Side-chain edits in a minibinder against a Pseudomonas NTF2 fold protein

The starting design was a 71-residue minibinder that lay against its target, an NTF2 fold immunity protein domain-containing protein from Pseudomonas, using its first two helices and the loop between them. All structures and binding effects here were computed, not measured, and could be mistaken.

Target sequence: MSEKAIDDLVIFMNSMKDWEADFCSAQDEADESDIDISTVKQDYAVKLMEILNLHSLDEGINRERLVDLGSTIPVTYDSSRDVVEPENNSESIFIVKQNAGFKSQFRFFMVFRNPDWVIKKKERLDGSGKWVASSL

Starting binder: LSIKRAERAFEFNLKQESSDQSPYQVFKKHAAILDEGKGGKTNAVVAKPNEGSTLEEIKAVLIEVVRVLNQ

Modelled complex:
């Protein structure tokens, strides 16, 4: 139970990495061919919705990435790159430190939904040292 | 690295960071990320945006950044 929350967070991060990388490649392919970019966005929005429904509560801004579907350079999450650690030895609150890209710090609040832990909310540490709401 | 890919990433990053960063600040970080491992190649871009630059001016500079990186 106590170690399980971090494992479910890492599974989410890995799913999002694969999704984001595949979406980026599909967009590049569409740019170089006759494939309609809106079709690529529709397909990958469905795939993202499945990840978010599996790993997060439908609360706050946890679905906002579906509205502004996007990818960044480098990918947002990478469990081999990023440092994931409990906040103050919490069983349910984790800090994710990006070790590349914008080098953001995220805070994930996990809640138990038997048999899995899911994301209640994500925050980003802003330039003033304040935690602000962040989409997944 | 294509112009479209860099623009899409910039627009996404701008939305993610807009609560506490100006478009210029997001551009600086984005350009530095793209230049990573390129030895400061983007320093050759003549047009330099600033805090007063419009979004359109910043996007035009991003296009030049991508062109320089692809040389």
């Amino acid at each position: 139970m106590s170690e399980k929350a971090i494992d479910d967070l890492v599974i989410f991060m890995n799913s999002m990495k694969d999704w984001e990388a595949d979406f980026c490649s599909a967009q590049d392919e569409a740019d170089e061919s006759d494939i309609d970019i809106s079709t690529v966005k529709q397909d990958y929005a469905v795939k993202l919705m499945e990840i978010l429904n599996l790993h997060s509560l439908d609360e706050g801004i946890n679905r906002e990435r579906l509205v502004d579907l996007g990818s960044t350079i480098p990918v947002t999450y990478d469990s081999s790159r990023d440092v994931v650690e409990p906040e103050n030895n919490s069983e349910s609150i984790f800090i994710v430190k990006q070790n590349a890209g914008f080098k953001s710090q995220f805070r994930f609040f996990m809640v138990f939904r038997n048999p899995d832990w899911v994301i209640k909310k994500k925050e980003r540490l802003d330039g003033s040292g304040k935690w602000v709401a962040s989409s997944l | 690295l294509s112009i479209k890919r860099a623009e899409r990433a910039f627009e996404f990053n701008l939305k993610q960071e807009s609560s506490d960063q100006s478009p210029y600040q997001v551009f600086k970080k984005h350009a530095a990320i793209l230049d990573e491992g390129k030895g400061g190649k983007t320093n050759a871009v003549v047009a330099k945006p600033n805090e007063g630059s419009t979004l359109e001016e910043i996007k035009a500079v991003l296009i030049e950044v991508v062109r320089v990186l692809n040389q």

Helix 1 began beside the target's acidic Asp28 and Asp31, crossed its Gly70 to Pro74 loop, and ended near its Arg124. Helix 2 rested on the target's Ile73, Gly101 and Phe102. Each new design was made from the best so far, the current lead, and compared with it. Edits always refer to binder residues.

The first design carried Ala60Lys, at a helix 4 position with no lasting target contact. The edit was predicted to be affinity-neutral. Lysine made no steady contact either, which probably explains the indifference.

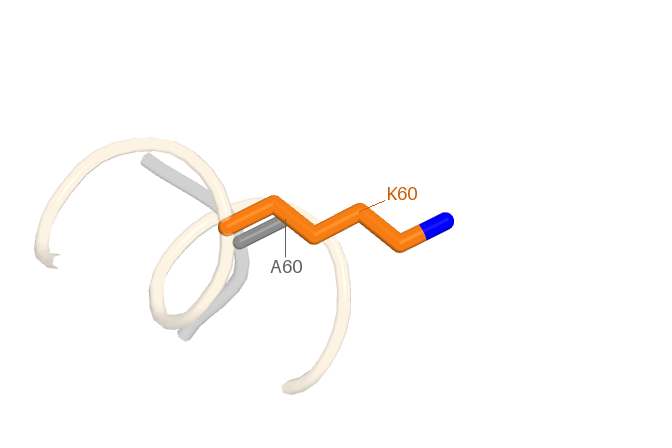
Ala60Lys, with no target residue near enough to draw; close-ups show old side chains in gray, new ones in orange and target residues in blue. The close-ups each come from a single predicted structure, whose polar contacts are dashed; the text follows the consensus of the predictions, so the two can differ.

Next came Arg8Tyr/Lys29Arg. Arg8 had formed salt bridges with the target's Asp28 and Asp31 and a hydrogen bond with its Gln27, while Lys29 lay against its Phe102. Predicted affinity fell sharply. Tyr8 rested on the target's Gln27 and Ile37 without those polar bonds, Arg29 added a hydrogen bond to the Phe102 backbone, and the binder's Glu17 and Ser19 lost hold of Arg124. Removing a positive charge from an acidic patch was the likeliest cost, though neither edit was tested alone.

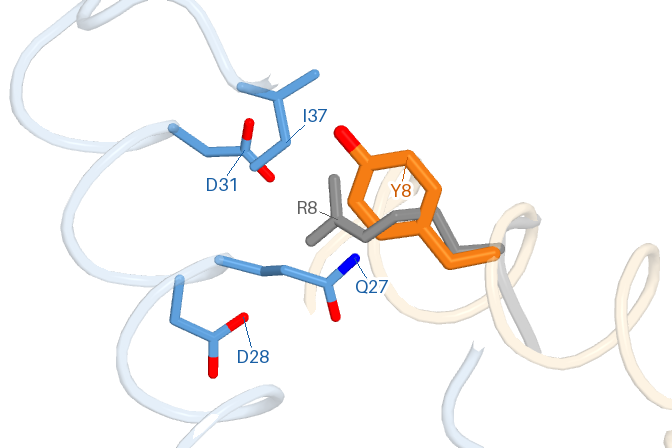
Arg8Tyr beside the target's Gln27, Asp28, Asp31 and Ile37.

Arg5Glu/Arg8Tyr replaced the same arginine along with Arg5, which had paired with the target's Asp28 and touched its Cys24 and Ile73. The computed outcome was strongly negative for binding. Tyr8 found a hydrogen bond to Asp31, but Glu5 put a negative charge beside Asp28. Repulsion in place of salt bridges was a plausible cause.

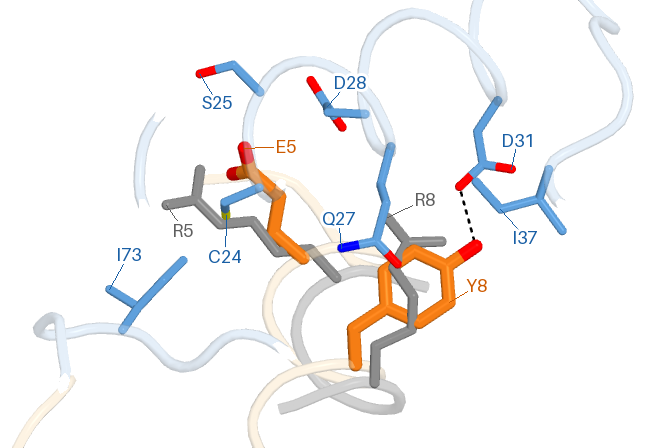
Arg5Glu/Arg8Tyr with the target's Cys24, Gln27, Asp28, Asp31 and Ile73.

Ser19Asp/Lys38Phe changed two loop residues. Ser19 had hydrogen-bonded to the target's Arg124, and Lys38 had no stable contact. The pair was predicted to be strongly affinity-reducing. Neither new residue engaged the target, and the binder's Glu17 and Val26 slipped off Phe102. Another acid beside the binder's Asp20, already near the target's Asp126, may have disturbed the loop, but Phe38 could also have been responsible.

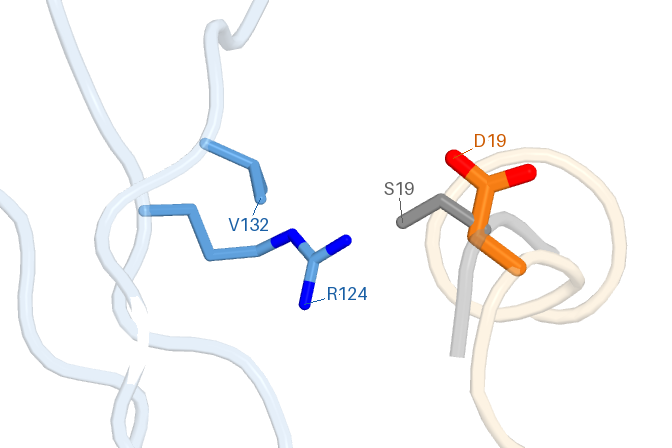
Ser19Asp near the target's Arg124 and Val132.

In Phe12Tyr/His30Met, the outgoing Phe12 had covered the target's Arg65, Gly70, Ser71 and Thr72, while His30 only grazed its Phe102. Predicted affinity increased, and this design became the current lead. Tyr12 kept the ring against the loop and hydrogen-bonded to Arg65, and Met30 brushed Ile73 and Phe102. Either the added hydroxyl or a more hydrophobic residue at 30 could have helped.

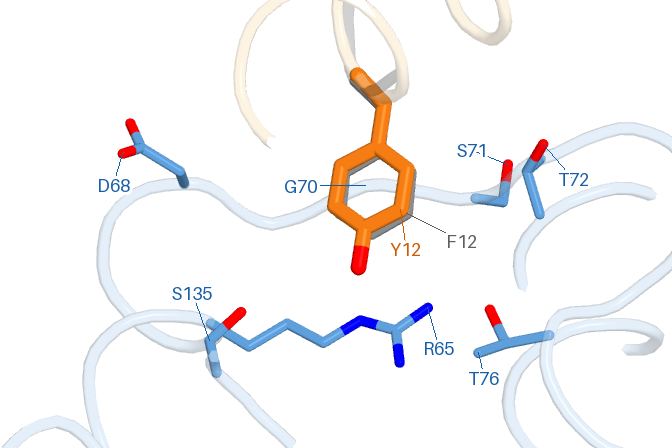
Phe12Tyr among the target's Arg65, Gly70, Ser71 and Thr72.

Met30Lys/Leu34Trp altered that lightly touching methionine and Leu34, which had leaned on the target's Ile73. Against the new lead, the computed result was strongly negative for binding. Lys30 hydrogen-bonded to the target's Thr72 and Ile73 backbone, while Trp34 hardly reached Ile73. Placing a charge among hydrophobic groups, or losing the leucine's fit, may have outweighed the new bonds.

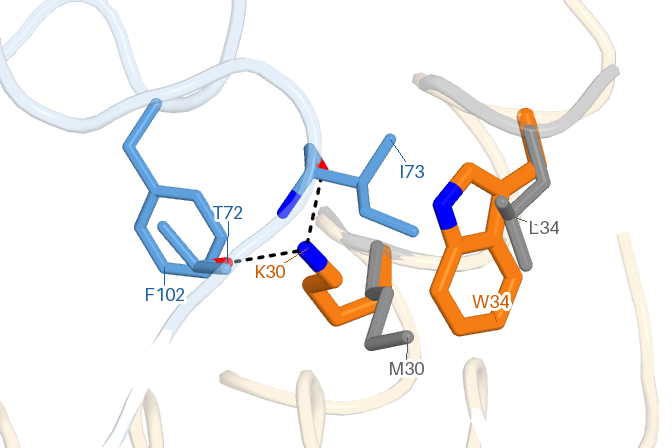
Met30Lys/Leu34Trp with the target's Thr72, Ile73 and Phe102.

Ile33Trp replaced a helix 2 residue that sat on the target's Gly101 and Phe102. It was predicted to be affinity-reducing. Trp33 touched Ile73, Pro74 and Gly101 but left Phe102. The binder's Leu34 also lost Ile73, and its Asn13 shifted its hydrogen bond from Thr72 to the Ile73 backbone. The large ring seemed to rearrange a patch that isoleucine already fitted.

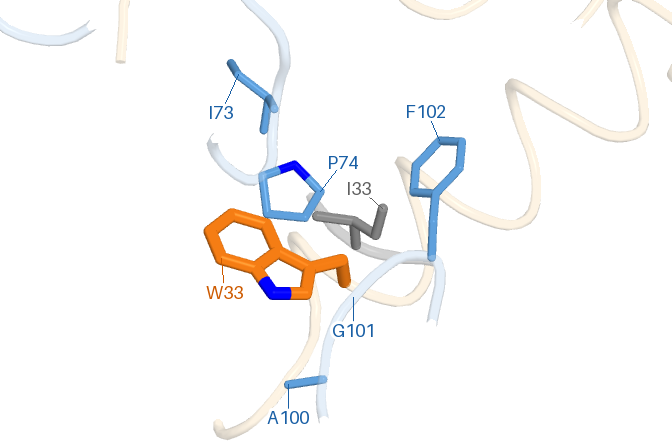
Ile33Trp beside the target's Ile73, Pro74, Gly101 and Phe102.

Glu17Phe changed a helix 1 residue that had formed a salt bridge with the target's Arg124. Modelled affinity rose, and the edit joined the current lead. Phe17 lay against both Phe102 and Arg124. An aromatic ring can pack with another ring and with the flat end of an arginine, and here that was apparently worth more than a salt bridge, for which water competes.

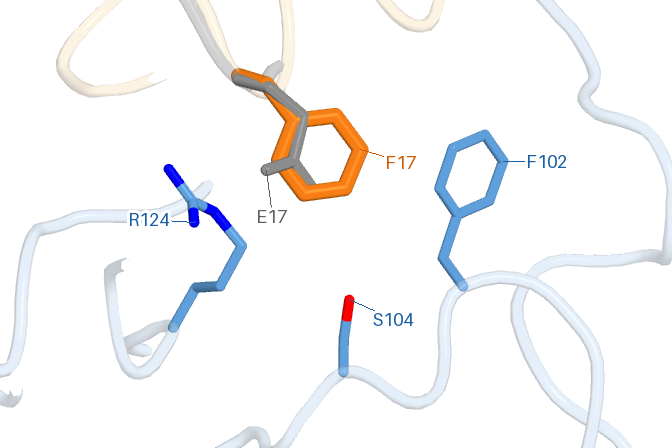
Glu17Phe with the target's Phe102, Ser104 and Arg124.

Lys15His/Gln16Tyr followed. Lys15 had paired with the target's Asp68, and Gln16 had hydrogen-bonded to its Ser135. The computed effect on binding was strongly negative. His15 had no steady partner, and Tyr16 only skimmed Arg124. The rings replaced neither polar bond, which probably accounted for the drop, although their shares could not be separated.

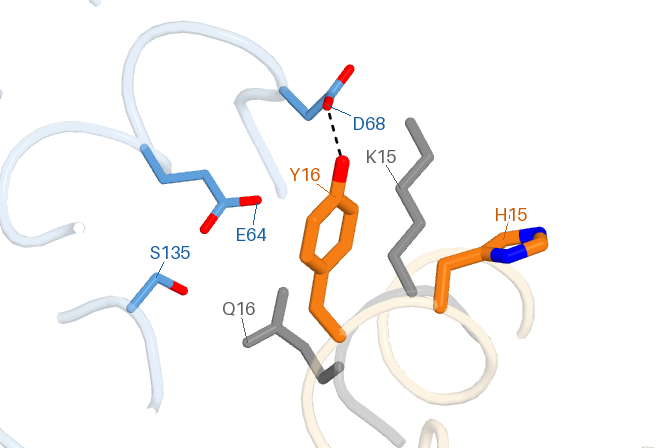
Lys15His/Gln16Tyr near the target's Glu64, Asp68 and Ser135.

Asn13Ser shortened a side chain that had hydrogen-bonded to the target's Thr72 and touched its Phe102. The prediction was affinity-neutral, and the lead stood. Ser13 kept the Phe102 contact without the hydrogen bond, suggesting that this bond contributed little.

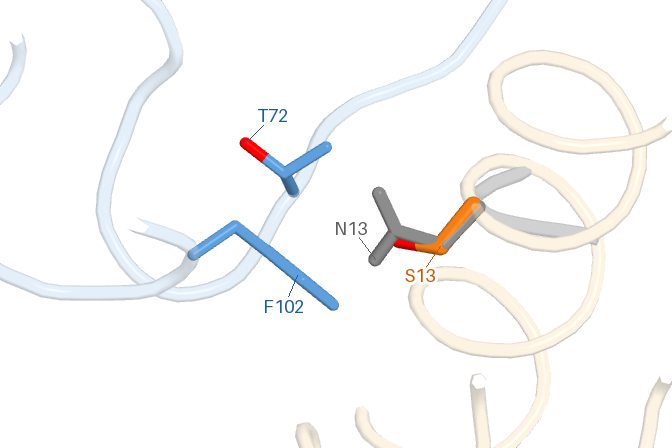
Asn13Ser with the target's Thr72 and Phe102.

Asn43Glu lay in helix 3, where the asparagine had no regular target contact. Predicted affinity was maintained. Glu43 also stayed clear, so its charge presumably had little to act on.

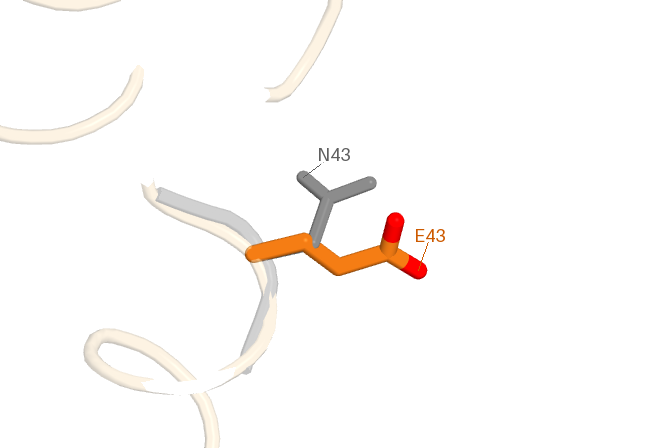
Asn43Glu, with no target residue close enough to show.

Ala60Lys/Val61Ala changed two helix 4 residues, neither in steady contact with the target. The computed outcome was flat for binding. Both replacements remained off the interface, consistent with the earlier result for Ala60Lys alone.

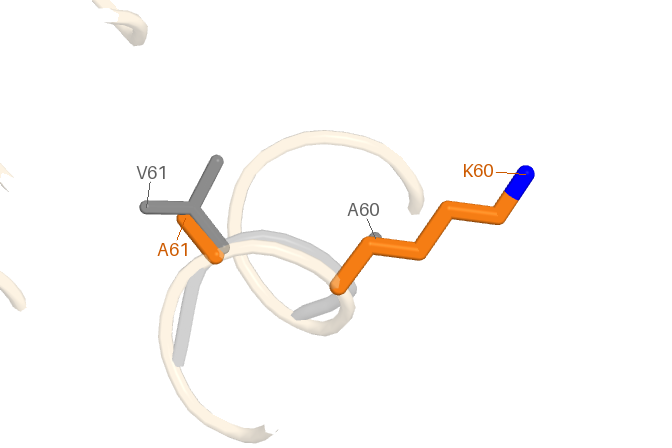
Ala60Lys/Val61Ala, with no target residue in drawing range.

Arg5His/Tyr12His returned to helix 1, where Arg5 had paired with the target's Asp28 and Tyr12 had hydrogen-bonded to its Arg65. The pair was predicted to be affinity-reducing. His5 offered Asp28 a hydrogen bond instead of a salt bridge, and His12 stayed on Gly70, Ser71 and Thr72 but lost Arg65. Histidine is mostly uncharged and smaller than tyrosine, so weaker charge pairing or reduced coverage could have been the cause.

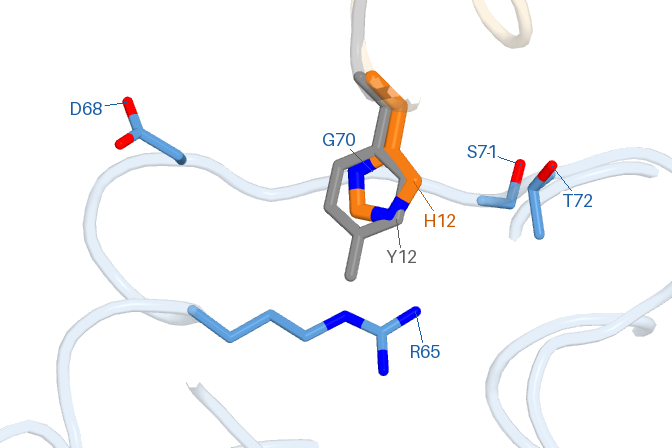
Tyr12His among the target's Arg65, Gly70, Ser71 and Thr72.

Tyr12Phe/Glu51Pro removed the hydroxyl that bonded to the target's Arg65 and changed a loop residue away from the interface. Predicted affinity held about level, and the lead kept its tyrosine. Phe12 packed against Arg65 and the same target loop, while Pro51 made no lasting contact. The ring thus seemed to matter more than the hydroxyl, hinting that Met30 had contributed to the earlier gain, though no design isolated it.

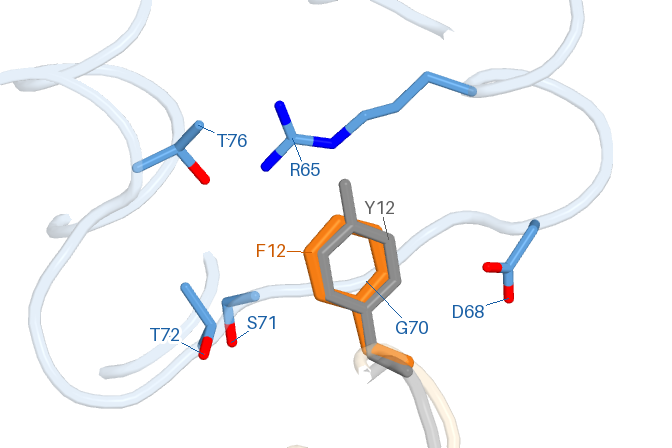
Tyr12Phe with the target's Arg65, Gly70, Ser71 and Thr72.

Thr54Ser altered another loop residue without a stable target partner. The computed result was flat for binding. Serine found no partner either, so the missing methyl group probably mattered little.

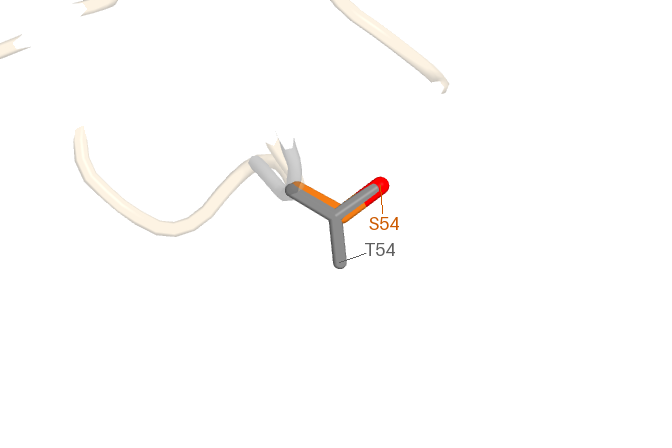
Thr54Ser, with no target residue nearby to draw.

Arg5Lys/Arg8Ser changed the arginines facing the acidic patch, where Arg5 had paired with the target's Asp28 and Arg8 had held its Gln27, Asp28 and Asp31. The prediction was affinity-reducing. Lys5 preserved its salt bridge and the binder's Lys4 gained one with Asp31, but Ser8 scarcely reached Gln27. This again pointed to a need for length and positive charge at 8, although Lys5 may have shared the cost.

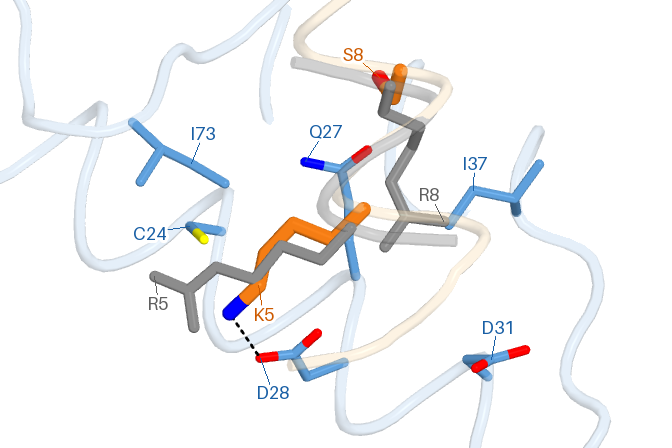
Arg5Lys/Arg8Ser with the target's Cys24, Gln27, Asp28 and Asp31.

Ile33Pro replaced the isoleucine that, in the current lead, touched the target's Pro74, Gly101 and Phe102. Predicted affinity decreased steeply. Pro33 kept Pro74 and Gly101 but, like tryptophan before it, lost Phe102. Proline also lacks the backbone NH that a helix uses for hydrogen bonding, so it may have distorted helix 2.

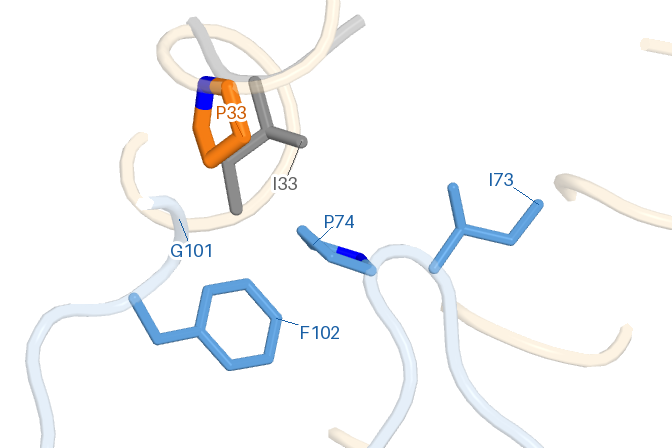
Ile33Pro beside the target's Ile73, Pro74, Gly101 and Phe102.

The best design overall carried Phe12Tyr/Glu17Phe/His30Met and was predicted to bind better than the start.

Final binder: LSIKRAERAFEYNLKQFSSDQSPYQVFKKMAAILDEGKGGKTNAVVAKPNEGSTLEEIKAVLIEVVRVLNQ

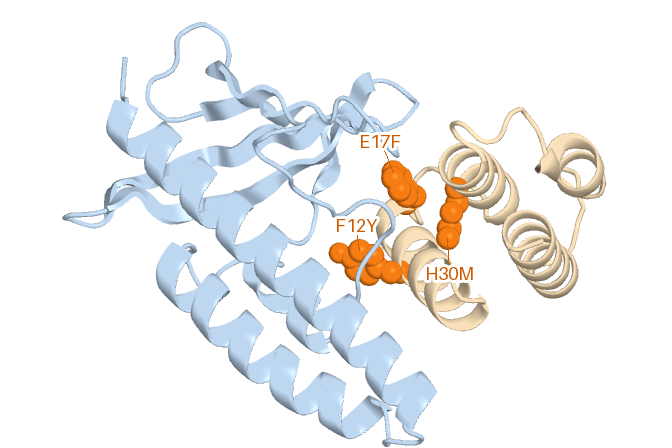
The final complex, with the target in pale blue, the binder in pale orange and the side chains changed from the start as orange spheres.

For this target, the predictions favored long, positive side chains at binder positions 5 and 8, facing the target's Asp28 and Asp31. They favored tyrosine or phenylalanine at 12, over the target's Gly70 to Thr72, and phenylalanine at 17, against its Phe102 and Arg124. Between those rings, they supported keeping Lys15 and Gln16 for the target's Asp68 and Ser135. On helix 2, they preferred medium-sized hydrophobic residues, Met30, Ile33 and Leu34, around the target's Ile73 and Phe102. Serine was tolerated at 13, and the edits at 43, 51, 54, 60 and 61 made little predicted difference.

The predictions argued against tryptophan or proline at 33. Less directly, because the edits came in pairs, they disfavored losing positive charge at 5, 8 or 15, adding an acid at 19 or phenylalanine at 38, and placing lysine at 30 or tryptophan at 34.